Mutations in a minibinder against a head-to-tail stopper

The target is the head-to-tail stopper from unclassified Caudoviricetes.

Target sequence: MKVSDVPVPAHRLMLGDVGRTVISETYRDKNKTTKPTTWRKRDGTVGRKRLYTIDSIYVHSNGNILINSGIYLRRDTDVFFVLEMDDGDDADY

Starting binder: MSELERRVRRWLRRNRDRLPKGARFRLLVGRDARRSGHPRAEVVIRARLADGTLGYQEFASRAAALAFVA

All structures and effects described here are computed by a prediction model, and real binding may differ.

1. What does A47S/Y56K/E58K do to the binder's second and third strands? The predicted effect is strongly negative. In the starting design, A47 rests against target L15, while Y56 and E58 pair their backbones with the target's strand around I57. The mutant has no reliable placement on the target. Lysine could make the same backbone bonds, so the side chains are the likely trouble, though none can be singled out.

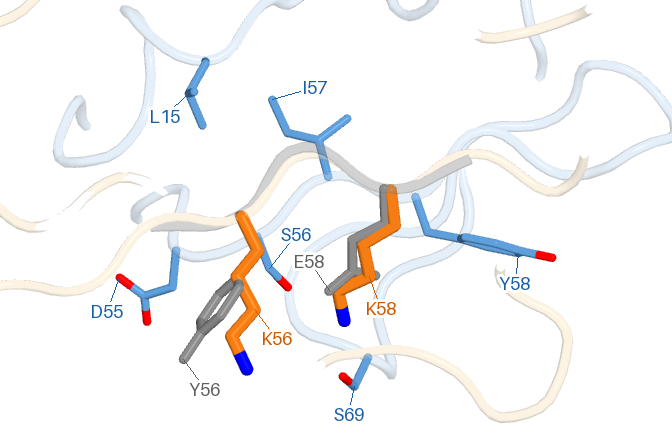
Binder mutations Y56K and E58K near target S56, I57 and Y58, with old side chains gray, new ones orange and target residues blue. In every panel, a dashed line is a polar contact in that particular model; only those that persist from model to model count as bonds in the text.

2. How does P20I, in a binder loop, fare? Its predicted effect is strongly negative. P20 only grazes target G16, yet with isoleucine the model cannot settle on a complex. Contacts do not explain this; proline's rigid ring may hold the loop in shape.

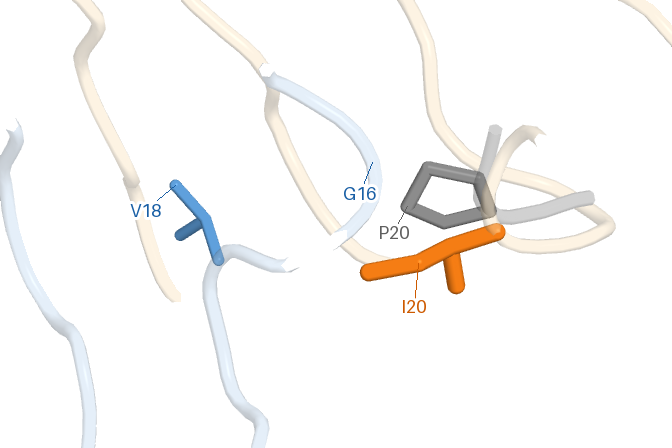
P20I beside target G16 and V18.

3. What comes of N15Y/R18L/A47D? The predicted effect is again strongly negative. N15 in the binder's first helix and R18 in the following loop lie against target M14, and A47 against target L15. The mutant's position is too uncertain to give new contacts. Aspartate's charge may be unwelcome beside leucine, but the other mutations could also be responsible.

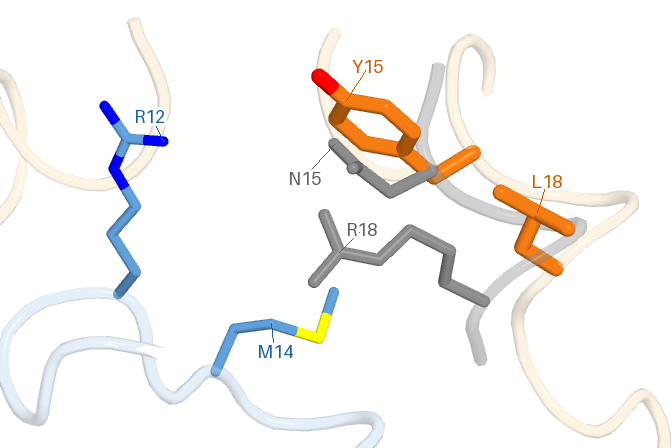
N15Y and R18L near target R12 and M14, overlaid on the starting design's pose.

4. What happens with W11Y in the binder's first helix? The predicted effect is negative, so the starting design remains the incumbent, the best so far. Tryptophan packs against target M14, whereas tyrosine hardly reaches it. In this setting the smaller ring probably covers less of the methionine.

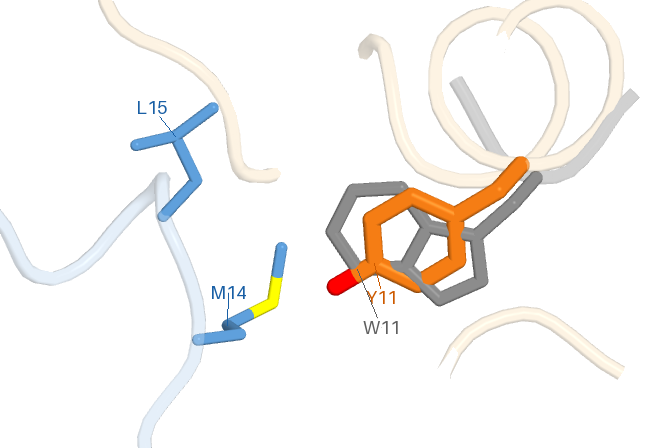
W11Y with target M14 and L15.

5. How does A60E, just past the binder's third strand, turn out? The predicted effect is positive, and this mutant becomes the incumbent. Alanine makes a backbone bond to target V59 and touches target S61. Glutamate keeps that bond, lies against target Y58 and H60, and hydrogen bonds to both the backbone and side chain of target S61. Its length and polar tip appear to suit this end of the site.

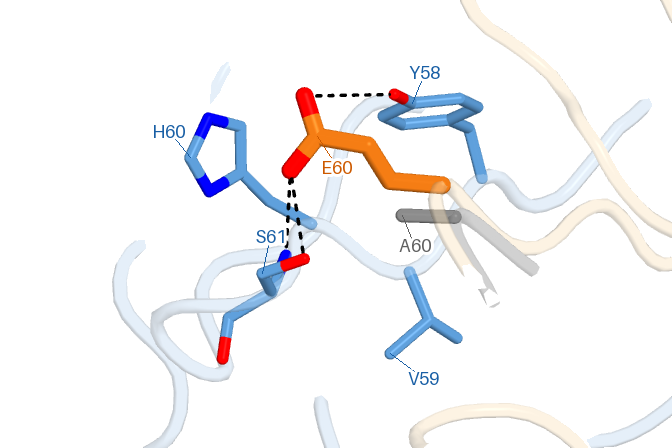
A60E with target Y58, V59, H60 and S61.

6. What about G55R/E60A/F68Y? Here the predicted effect is positive, and all three mutations carry forward. In the third strand, G55 only brushes the target, while arginine packs against target V18 and hydrogen bonds to its backbone. In the third helix, F68 touches target M14; tyrosine instead lies against target H11 and V59 and bonds to the backbone of target H11 and L13. Returning to A60 gives up the hydrogen bonds to target S61.

Elsewhere, binder R18 gains a salt bridge to target D17 and a bond to the backbone of target R12, and binder Q57 bonds to the backbone of target L13. Some packing on target L15 and the backbone bond to target D55 disappear. The new polar contacts plausibly outweigh the losses, but no single mutation can be credited.

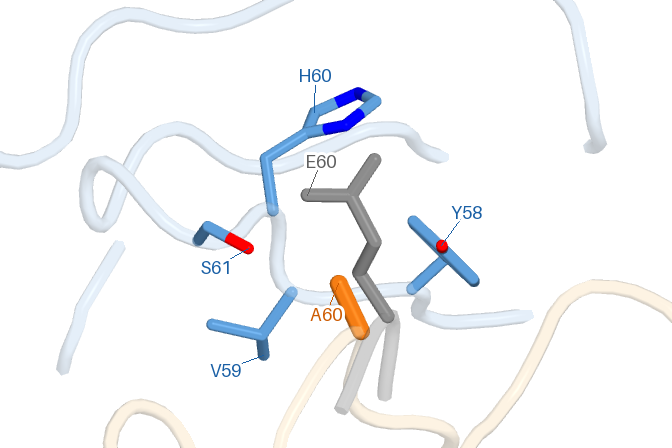
E60A with target Y58, V59, H60 and S61.

7. Where does W11L/R40M/Y56I lead? It has a strongly negative predicted effect. In the incumbent, W11 covers target M14, loop residue R40 bonds through its backbone to target Y58, and Y56 skims target L15 and I57. No dependable complex emerges for the mutant. Losing two aromatic rings may disturb the packing or the fold.

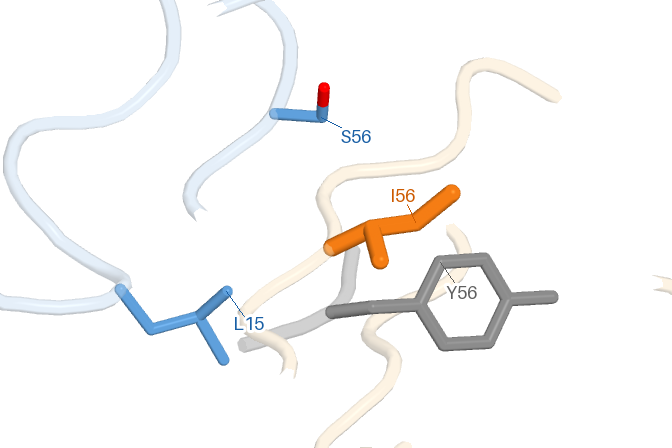
Y56I near target L15 and S56.

8. What follows from Q57F in the binder's third strand? The predicted effect is strongly negative. Glutamine sits among target M14, L15 and I57 and hydrogen bonds to the backbone of target L13 and L15. Phenylalanine leaves the binder without a convincing placement, probably because its ring is bulkier and cannot satisfy those backbone groups.

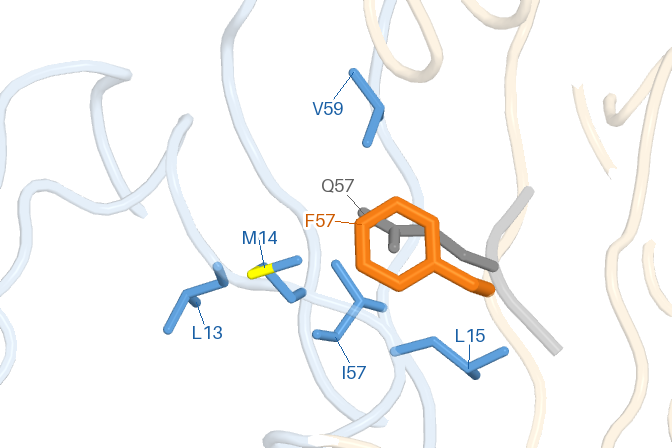
Q57F among target L13, M14, L15 and I57.

9. And E58V, in the same strand? For this mutant the predicted effect is strongly negative. E58 pairs its backbone with target I57 and V59 and lies along target Y58; with valine, the binding arrangement becomes uncertain. Valine usually suits strands, but may be too short to pack well on the tyrosine.

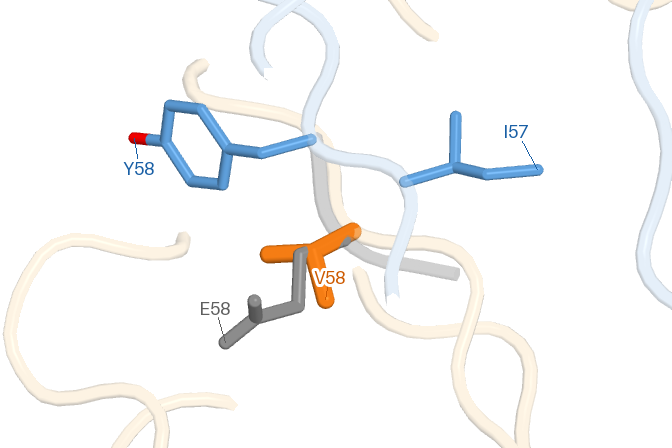
E58V with target I57 and Y58.

10. How does the loop mutation R18I perform? Its predicted effect is strongly negative, and the model finds no trustworthy complex. Arginine packs on target M14, bonds to the backbone of target R12 and pairs with target D17. Isoleucine offers only a nonpolar surface, so the missing reach and charge probably matter.

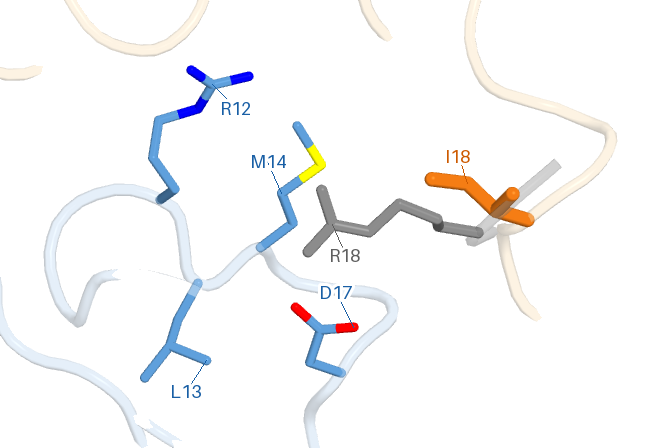
R18I with target R12, M14 and D17.

11. What does E58Y bring? The predicted effect is neutral, and the incumbent stays. Like glutamate, tyrosine keeps the strand pairing and packs on target Y58. Binder F25 and H38 pick up contacts with target L15 and Y58 respectively, while binder A60 loses touch with target S61. A negative charge seems unnecessary here.

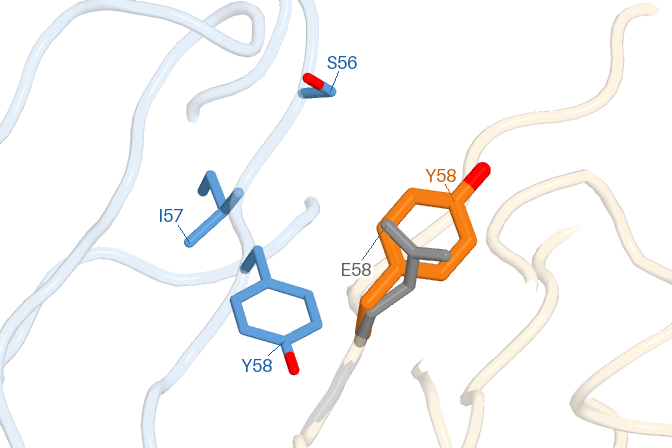
E58Y with target S56, I57 and Y58.

12. What is the result of N15G/R55Y/E58Q? A strongly negative effect is predicted. Glycine gives up most of N15's contact with target M14 and may loosen the helix. Y55 still packs on target V18 but lacks arginine's bond to its backbone. Q58 preserves glutamate's contacts, so the other two mutations are likelier causes.

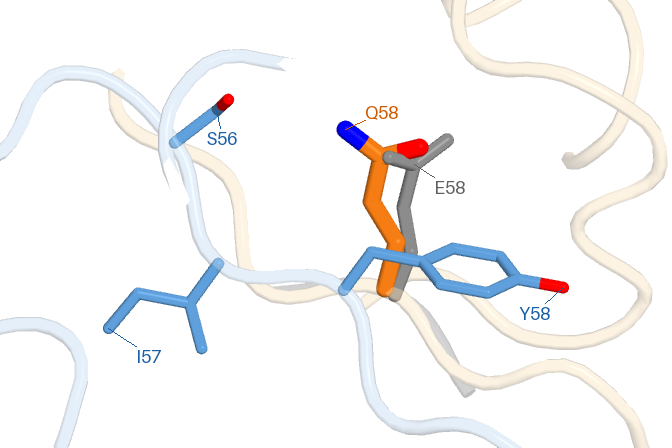
E58Q with target S56, I57 and Y58.

13. How does R18N/A41I/R55F come out? The predicted effect is strongly negative, with no credible placement. Asparagine lacks R18's charge for target D17, and phenylalanine cannot supply R55's hydrogen bond to target V18. Isoleucine also adds bulk to a loop position that only grazes target Y58. Any of these could contribute.

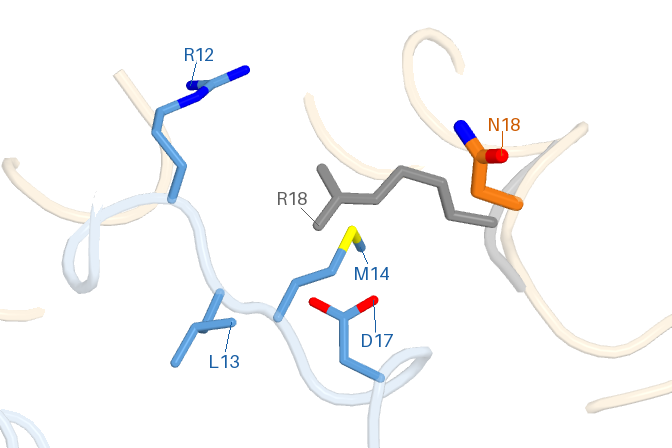
R18N near target R12, M14 and D17, overlaid on the incumbent's pose.

14. What does Q57Y do? Its predicted effect is strongly negative, and the complex is again unresolved. Despite its hydroxyl, tyrosine fails like phenylalanine to replace the glutamine. The bonds to the backbone of target L13 and L15 seem to need a slimmer polar side chain.

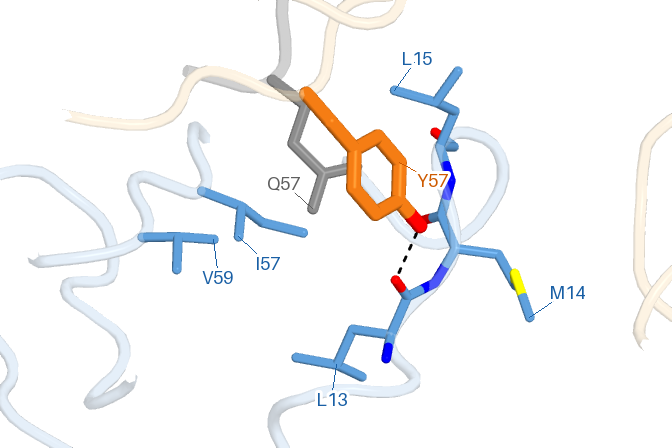
Q57Y among target L13, M14, L15 and I57.

15. What happens with A47M/E58Y/F59Q? The predicted effect is strongly negative. M47 packs more fully on target L15 than alanine does, Y58 keeps the strand pairing, and Q59 still touches target V59. However, binder Q57 loses its contacts with target L13 and M14, and binder R40 its bond to target Y58. Since E58Y alone is neutral, crowding at 47 or a polar group against the valine is the likelier cause.

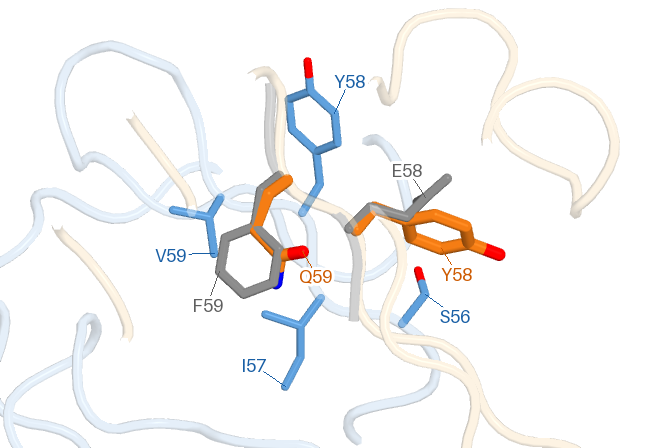
E58Y and F59Q with target I57, Y58 and V59.

16. How do the loop mutations L19F/R40M/A41S fare? Together their predicted effect is strongly negative. F19 extends leucine's contact with target M14 to target L15 and G16. M40 keeps the backbone bond to target Y58, and S41, like alanine, scarcely touches that residue. These contacts do not account for the result.

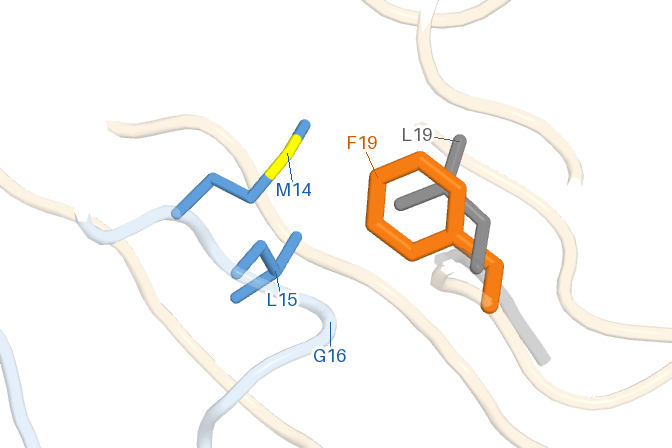
L19F with target M14, L15 and G16.

17. What comes of W11Y/A60E/Y68H? The predicted effect is positive, and the mutant replaces the incumbent. Y11 now packs on target M14 as tryptophan does, although W11Y alone is unfavorable in the starting design. E60 restores the hydrogen bonds to target S61, which binder S61 also bonds to. H68 trades tyrosine's contacts with target H11, L13 and V59 for packing on target M14, and binder R18 loses its bond to target R12. A60E is a plausible contributor, having helped alone earlier, but the three effects cannot be separated.

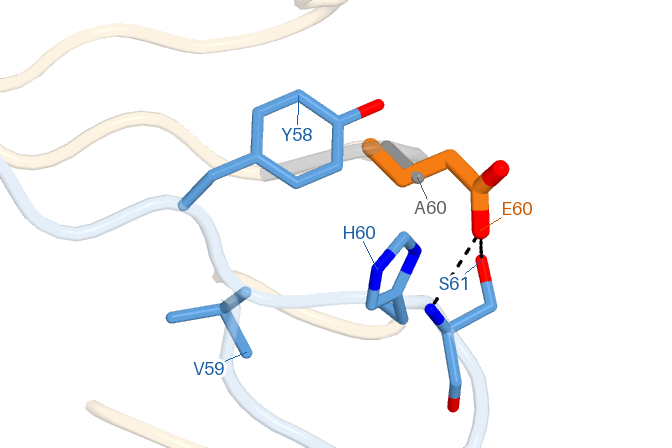
A60E with target Y58, V59, H60 and S61.

The best design carries W11Y/G55R/A60E/F68H relative to the start. It is predicted to be far better, with a confidently modelled interface.

Final binder: MSELERRVRRYLRRNRDRLPKGARFRLLVGRDARRSGHPRAEVVIRARLADGTLRYQEFESRAAALAHVA

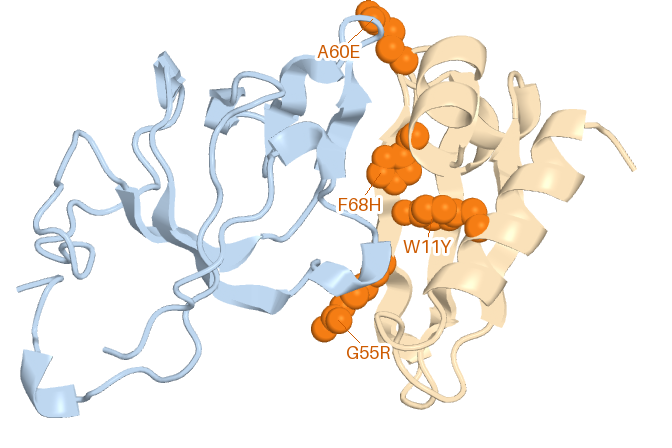
The final complex, with the target pale blue, the binder pale orange and side chains that differ from the start as orange spheres.

The predictions favor a binder that pairs a strand with target I57 to V59 and covers target M14 and L15. Binder Y11, N15, R18, L19 and H68 surround the methionine, F25 and A47 meet the leucine, and F59 rests on target V59. Around this packing, they favor glutamine at binder 57 for the backbone of target L13 and L15, arginine at 18 for target D17, and glutamate at 60 for target S61. Arginine at 55 bonds to target V18, though it is never tested alone. Position 58 accepts glutamate or tyrosine against target Y58.

The clearest things to avoid in these predictions are aromatic rings at binder 57, valine at 58, and isoleucine in place of R18 or P20. Extra nonpolar contact alone does not ensure a better predicted binder.